The binder covers a mostly helical surface of a nucleotidyltransferase, where exposed hydrophobic side chains lie among charged ones and a neighboring loop presents a tyrosine and a phenylalanine. It is an 80-residue minibinder that meets this surface mainly with its second and third helices. All structures and binding effects described here are computed, and none was measured experimentally.

Target sequence: MLYMKAKKDPKIFLEHILESINEIEKNILGMSEVEFSQIIMVQDAVARRLEIIGEAVRNIPESFRKKYPKVPWKKIAGLRDVLIHEYFGVDMELVWKIANKDIPKLKNQVANILEEFEK

Starting binder sequence: MSDLTRAEKRERLRRFKERMARRKDRFLEEHGLGSDDKPGIAYDYLLYRLDFAIDDPDADVDAVVAQAEQLAEQYEAEAQ

Co-folded model of the target and the binder:
């Protein structure tokens, strides 16, 4: 019973989200959109990290998510459905947009939530 | 006739996915890389996406195999 409750602990999933965000930032640090478009390994690694973030959000209880309504939980949870086209097609322009526009905002939001657990 | 049954396509792609997973593990080991390094993450995403082809009765097995092998080659070249 207790280990099942810990499996649904929002802190664990928020930490995984932050870790994935930090890895995305490292992967694209100093990179232009043109450079990103030319390196398939980086595109796929970043897309995978976004998928991992989406999965982590789906494991955070709805009751917890309601406490932070400014976080776009539903959009994040649905990233898998919008990133992949065909078997191996990745919407690179969308991936780049999310990584550069949305991820820095999400980082701040997740970091602030995690700081509350330390209190 | 080059047409395969749905079951034959699924099994051939499933075996291919297993080979690709071993290719990933061998590459990471030979280069001192972990599963959380960029090539490992990219390879895992390739393997994850192969499941969509395995579940698609209309998949062109030869094209899927060729595309996946090309991606693996690109990851390996870019990682070096």
């Amino acid at each position: 019973m207790l280990y099942m409750k810990a499996k649904k602990d929002p802190k664990i999933f928020l930490e995984h989200i932050l870790e994935s965000i930090n890895e995305i930032e490292k992967n694209i640090l100093g990179m232009s959109e043109v450079e990103f478009s030319q390196i398939i390994m980086v595109q796929d690694a970043v897309a995978r990290r976004l998928e991992i973030i989406g999965e982590a959000v789906r494991n955070i209880p709805e009751s917890f998510r309601k406490k932070y309504p400014k976080v776009p939980w539903k959009k994040i949870a649905g990233l898998r459905d919008v990133l992949i086209h065909e078997y191996f097609g990745v919407d690179m322009e969308l991936v780049w947009k999310i990584a550069n526009k949305d991820i820095p905002k999400l980082k701040n939001q997740v970091a602030n939530i995690l700081e509350e657990f330390e209190k | 006739m080059s047409d395969l049954t749905r079951a034959e396509k699924r099994e051939r792609l499933r075996r291919f996915k297993e080979r690709m997973a071993r290719r990933k593990d061998r590459f990471l080991e030979e280069h001192g890389l972990g599963s959380d390094d960029k090539p490992g993450i990219a390879y895992d995403y390739l393997l994850y996406r192969l499941d969509f082809a395995i579940d698609d009765p209309d998949a062109d097995v030869d094209a899927v195999v060729a595309q996946a092998e090309q991606l693996a080659e690109q990851y390996e070249a870019e990682a070096q």

Each step makes a substitution in the best design so far, initially the starting binder, and is compared with that design.

## Step 1: threonine at 42

Q: Binder Ala42, in helix 2, rests against target Met41. What does p.Ala42Thr do?

A: It is expected to reduce affinity sharply and is not kept. The variant has no reliably modelled binding mode. Threonine branches close to the backbone, so it may crowd a space that suits a methyl group, and it is also less at home in a helix.

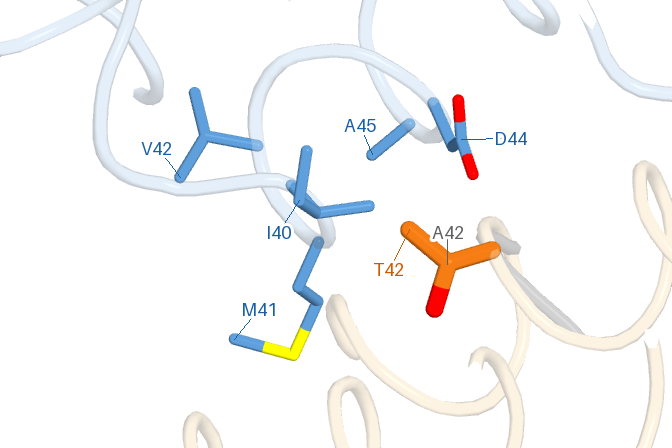
Binder p.Ala42Thr is overlaid on the earlier pose near target Met41 and Asp44, with the old side chain gray, the new one orange and target residues blue. Only one of the repeated predictions is pictured each time, with dashes for its possible hydrogen bonds; the discussion ignores those that don't recur across predictions.

## Step 2: lysine at 49

Q: Binder Arg49, in helix 2, forms a salt bridge with target Asp44, lies against target Tyr87 and Phe88, and hydrogen bonds to the Phe88 backbone. How does p.Arg49Lys fare?

A: This variant is expected to be a much weaker binder, and arginine stays. Lysine retains the salt bridge and both aromatic contacts, but its backbone hydrogen bond goes to Tyr87. Charge alone seems insufficient: arginine's broad, flat guanidinium group may span the acid and the loop better than an amine can.

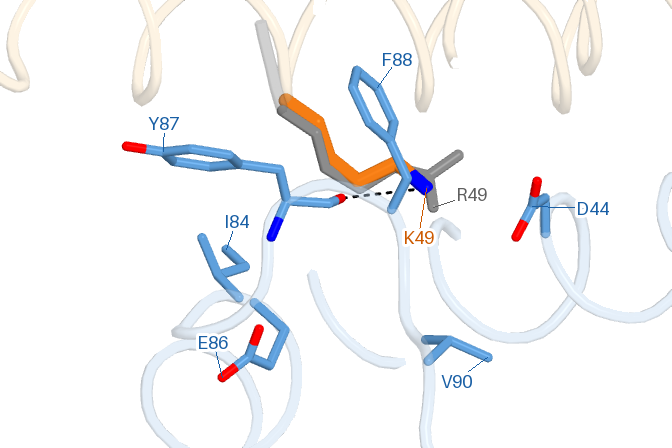
Binder p.Arg49Lys is shown with target Asp44, Tyr87 and Phe88.

## Step 3: alanine at 78

Q: In helix 3, binder Glu78 contacts target Ile39, Ile40 and Met41 and hydrogen bonds to the backbone of the latter two. What follows from p.Glu78Ala?

A: The substitution is computed to be unfavorable and is dropped. Alanine reaches only Met41, while binder Lys38 gains contact with target Ala45. The likely cost is losing the carboxylate, which can accept hydrogen bonds from backbone NH groups where a target helix begins.

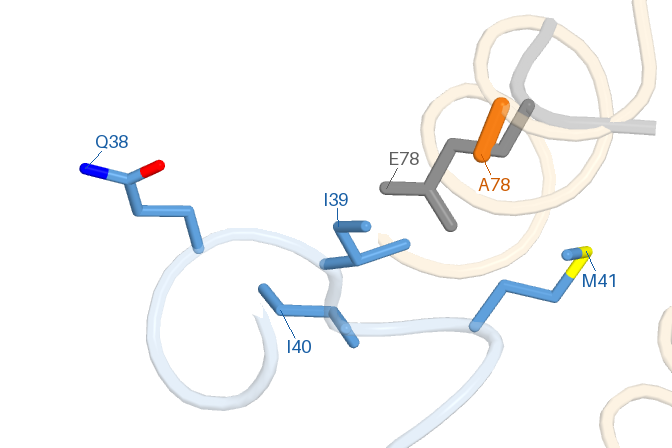
Binder p.Glu78Ala appears beside target Ile39, Ile40 and Met41.

## Step 4: leucine at 42

Q: What happens when p.Ala42Leu puts a larger hydrophobic group where binder Ala42 meets target Met41?

A: A far weaker binder is expected, so alanine remains. No dependable complex emerges. Leucine suits both helices and methionine neighbors, which suggests that the difficulty is lack of room.

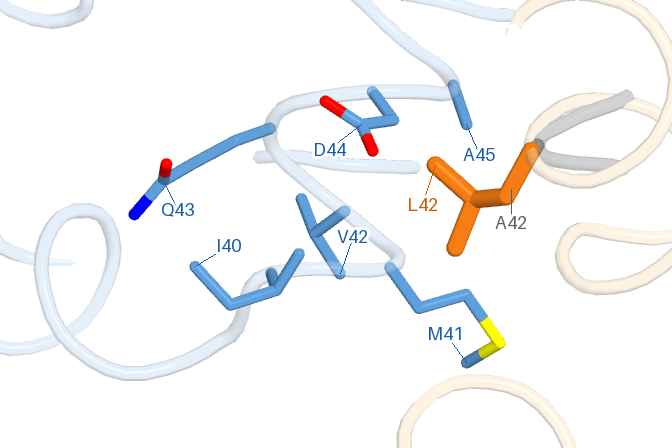
Binder p.Ala42Leu is superimposed on the earlier pose by target Met41, Asp44 and Ala45.

## Step 5: tyrosine at 46

Q: Binder Leu46, in helix 2, only grazes target Phe88. What is the effect of p.Leu46Tyr?

A: It is computed to be strongly unfavorable and is set aside. The binder can no longer be placed with confidence. So light a contact does not explain this, but a rigid ring may disrupt how the binder's own helices fit together beside Phe88.

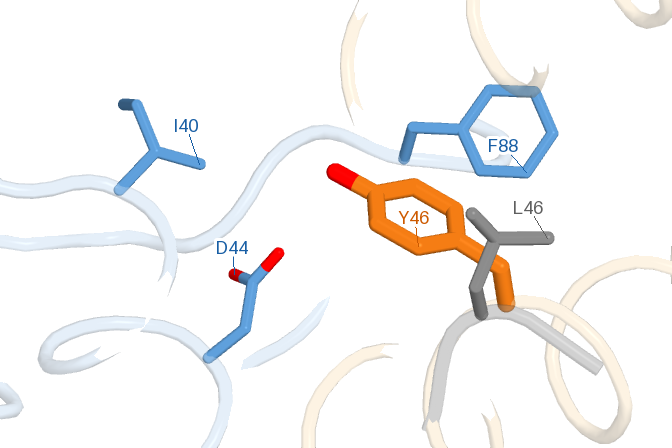
Binder p.Leu46Tyr is overlaid on the earlier pose near target Ile40, Asp44 and Phe88.

## Step 6: phenylalanine at 75

Q: Binder Tyr75, in helix 3, lies against target Met41 and Asp44 and hydrogen bonds to Asp44. What does removing its hydroxyl with p.Tyr75Phe do?

A: Affinity is expected to fall steeply, and tyrosine is retained. The modelled pose becomes unreliable. Since the ring is unchanged, the hydroxyl probably matters as a partner for Asp44, whose charge would be costly to cover with a purely nonpolar group.

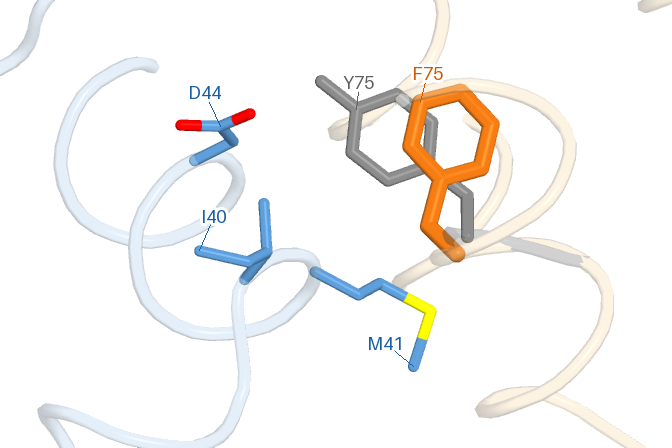
Binder p.Tyr75Phe is laid onto the earlier pose beside target Met41 and Asp44.

## Step 7: isoleucine at 46

Q: How does p.Leu46Ile, a swap between isomers, affect the spot where binder Leu46 brushes target Phe88?

A: It is expected to reduce affinity greatly and is not adopted. Isoleucine also just brushes Phe88. Binder Lys38 trades target Asn27 for Val42, binder Tyr45 gains target Val90, and binder Phe52 gains target Tyr87. These shifts do not explain the loss, though branching nearer the backbone may disturb the binder's internal packing.

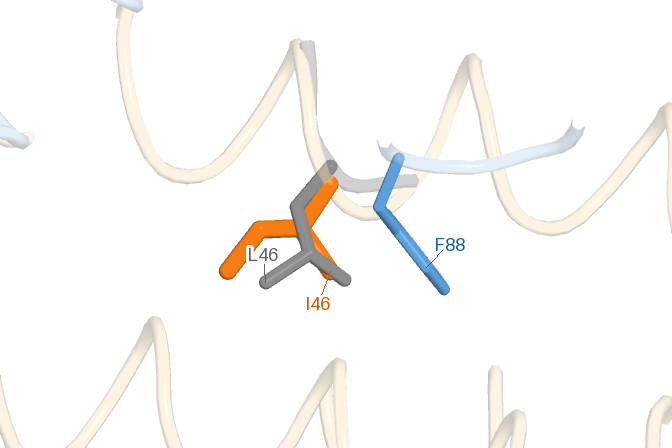
Binder p.Leu46Ile is shown next to target Phe88.

## Step 8: leucine at 48

Q: Binder Tyr48, in helix 2, makes only glancing contact with target Arg48, Glu51 and Arg80. What comes of p.Tyr48Leu?

A: The outcome is computed to be highly unfavorable, so Tyr48 stays. Leucine settles against target Glu51, while binder Tyr45 loses touch with that residue. This charged patch probably prefers tyrosine's reach and polar tip to a short hydrocarbon.

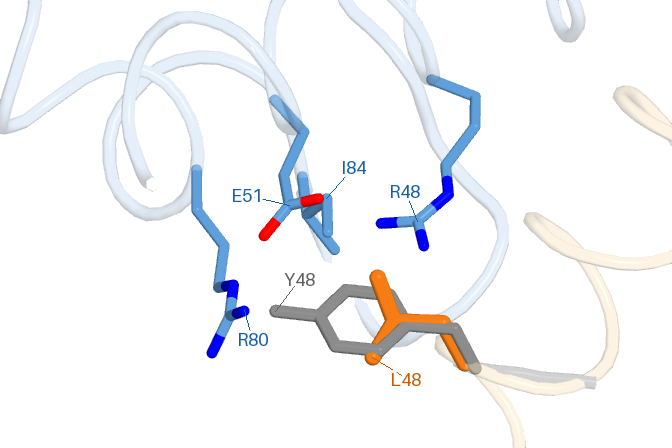
Binder p.Tyr48Leu faces target Arg48, Glu51 and Arg80.

## Step 9: lysine at 75

Q: Binder Tyr75 covers target Met41 and hydrogen bonds to target Asp44. How does a positive charge there, from p.Tyr75Lys, perform?

A: The variant is expected to be a much weaker binder and is discarded. No trustworthy pose is found. Lysine could in principle pair with Asp44, but it lacks a ring to cover Met41. Together with step 6, this suggests that the site needs both ring and hydroxyl.

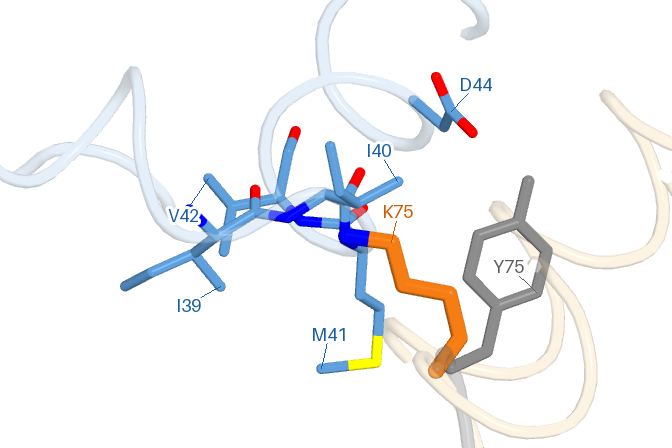
Binder p.Tyr75Lys is overlaid on the earlier pose near target Ile40, Met41 and Asp44.

## Step 10: serine at 42

Q: What does p.Ala42Ser do by adding a hydroxyl to the binder methyl group that touches target Met41?

A: It is expected to reduce affinity severely and is left behind. The complex is not predicted with confidence. Even this small addition may be too much, and a buried hydroxyl without a partner would carry a further cost.

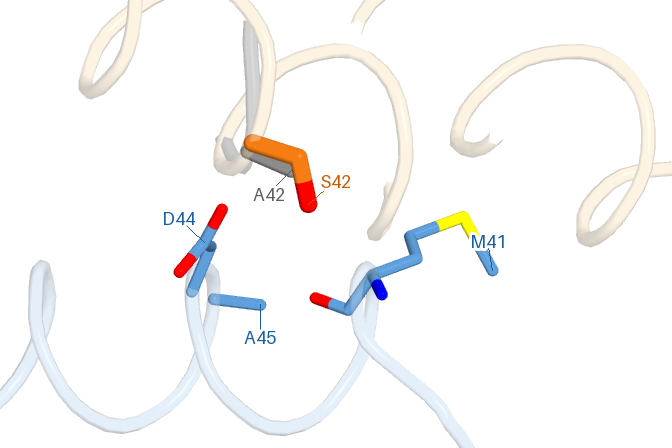
Binder p.Ala42Ser is superimposed on the earlier pose beside target Met41, Asp44 and Ala45.

## Step 11: serine at 59

Q: Binder Ala59, in the loop between helices 2 and 3, lies at the fringe of target Tyr87. How does p.Ala59Ser turn out?

A: A weaker binder is expected, and Ala59 is kept. Serine makes fuller contact with Tyr87 and binder Tyr45 gains target Val90, but binder Ala68 loses target Phe88. A small shift around the target's aromatic loop may cost more than it gains.

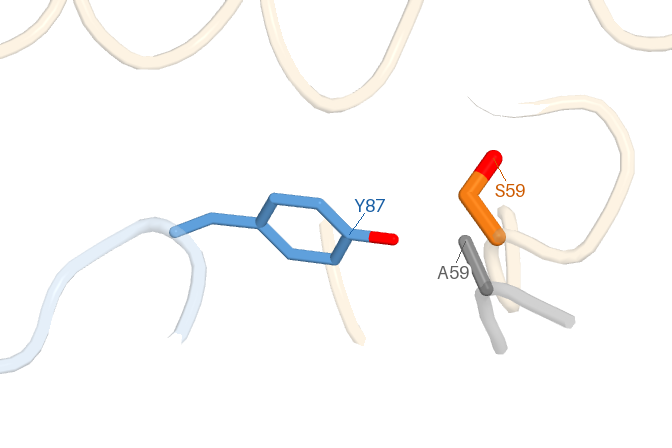
Binder p.Ala59Ser is shown with target Tyr87.

## Step 12: histidine at 42

Q: With p.Ala42His, a polar ring replaces binder Ala42 against target Met41. What is the result?

A: This is computed to be very unfavorable and is not carried forward. No convincing binding mode appears. Threonine, leucine, serine and histidine differ in chemistry, but all are larger than alanine, so a tight fit is the simplest inference.

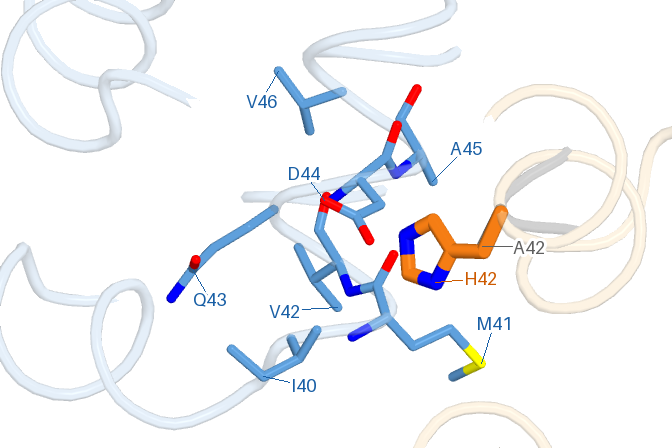
Binder p.Ala42His is laid onto the earlier pose among target Met41, Asp44 and Ala45.

## Step 13: tryptophan at 78

Q: Binder Glu78 nestles against target Ile39, Ile40 and Met41, hydrogen bonding to the backbone there. What does p.Glu78Trp bring?

A: It is expected to reduce affinity substantially, so glutamate stays. The binder's placement becomes uncertain. Like alanine, tryptophan cannot stand in for the carboxylate, and its bulk may add a clash despite the hydrophobic neighbors.

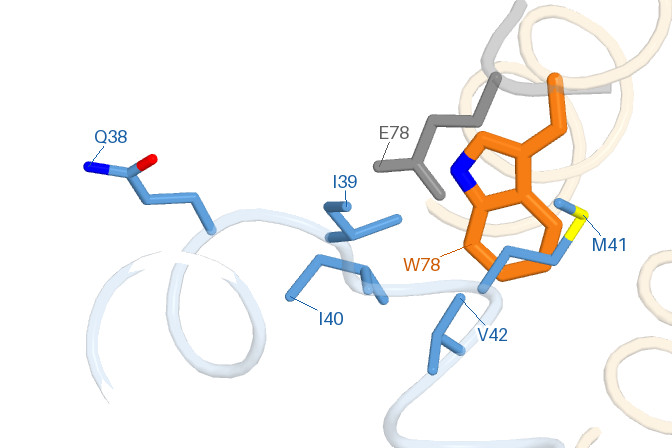
Binder p.Glu78Trp is overlaid on the earlier pose by target Ile39, Ile40 and Met41.

## Step 14: arginine at 74

Q: Binder Gln74, in helix 3, skims target Ile40. What difference does p.Gln74Arg make?

A: It is computed to be roughly neutral, and the best design so far keeps glutamine. Arginine lies more fully against Ile40. This is probably an exposed edge, where extra contact adds little.

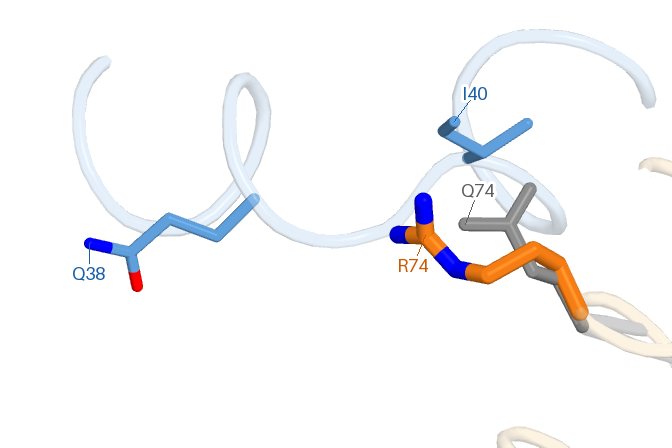
Binder p.Gln74Arg appears near target Gln38 and Ile40.

## Step 15: threonine at 41

Q: Binder Ile41, in helix 2, sits against target Ala45, Arg48 and Arg49. How does p.Ile41Thr compare?

A: It is expected to enhance affinity, and the variant becomes the best design so far. Threonine touches the same residues. Binder Asp36 gains a salt bridge with target Arg49 and binder Tyr48 now rests on target Arg80, while binder Tyr45 loses target Glu51. A smaller, polar side chain may suit these arginines better and let the charges approach each other.

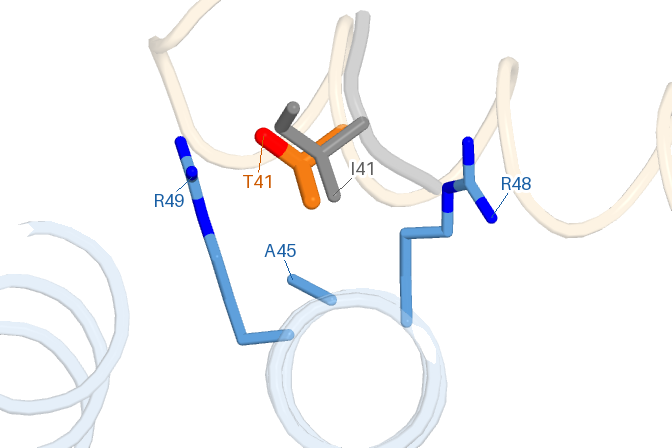
Binder p.Ile41Thr is shown with target Ala45, Arg48 and Arg49.

## Step 16: isoleucine at 46, with Thr41

Q: In the design carrying Thr41, binder Leu46 sits squarely against target Phe88. What does p.Leu46Ile do in this setting?

A: A far weaker binder is expected, so Leu46 remains alongside Thr41. This time no reliable pose is obtained. With tyrosine and isoleucine both disfavored, leucine's particular shape seems to matter more than hydrophobicity alone.

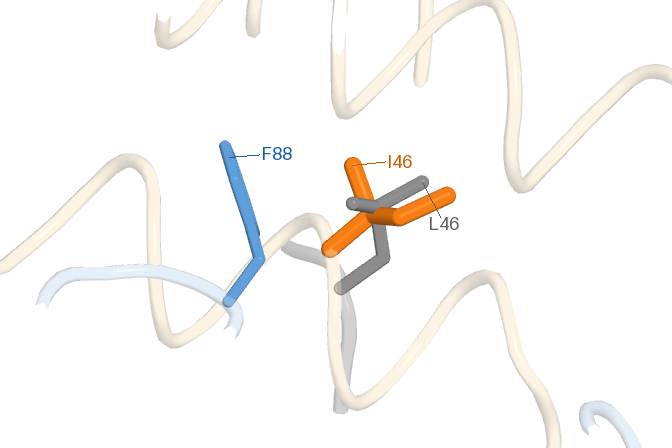
Binder p.Leu46Ile is superimposed on the earlier pose next to target Phe88.

## Step 17: phenylalanine at 45

Q: Binder Tyr45, in helix 2, contacts target Asp44, Ala47, Arg48, Ile84 and Val90. What is the effect of p.Tyr45Phe?

A: The substitution is computed to be favorable and joins Thr41 in the best design so far. Phenylalanine keeps the same neighbors. Unlike that of Tyr75, this hydroxyl has no modelled hydrogen bond to the target, so removing it probably avoids burying a polar group in a partly hydrophobic pocket.

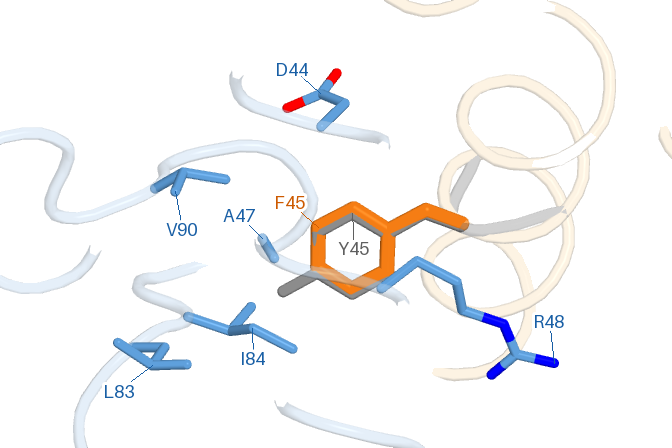
Binder p.Tyr45Phe sits among target Asp44, Ala47, Arg48, Ile84 and Val90.

## The resulting design

The best design overall carries p.Ile41Thr and p.Tyr45Phe. It has a confidently modelled interface and is expected to be a much stronger binder than the starting design.

Final binder sequence: MSDLTRAEKRERLRRFKERMARRKDRFLEEHGLGSDDKPGTAYDFLLYRLDFAIDDPDADVDAVVAQAEQLAEQYEAEAQ

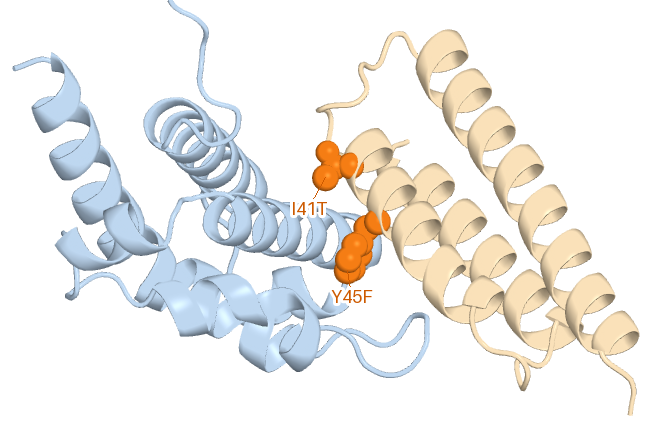
The whole final complex shows the target in pale blue and the binder in pale orange, with the substituted side chains, Thr41 and Phe45, as orange spheres.

## What this target wants

The predictions favor an interface centered on target Met41, Asp44 and the Tyr87–Phe88 loop. Around Met41, they favor alanine at binder position 42 and glutamate at 78 to hydrogen bond with the target backbone. Target Asp44 is best served by binder Tyr75 and Arg49, with that arginine also reaching the loop. Binder Leu46 is preferred beside target Phe88, which the untested binder residues Leu50, Val64, Gln67 and Leu71 also surround.

Toward target Ile84 and Val90, the predictions favor a nonpolar phenylalanine at binder position 45. The charged flank prefers polar groups: binder Thr41 by target Arg48 and Arg49, and binder Tyr48, which hydrogen bonds to target Arg80 in the final model. Binder position 74 accepts glutamine or arginine.

The predictions argue against enlarging binder Ala42, reshaping Leu46, putting leucine at 48 or serine at 59, and giving up the polar groups of Arg49, Tyr75 or Glu78, even for a close chemical relative.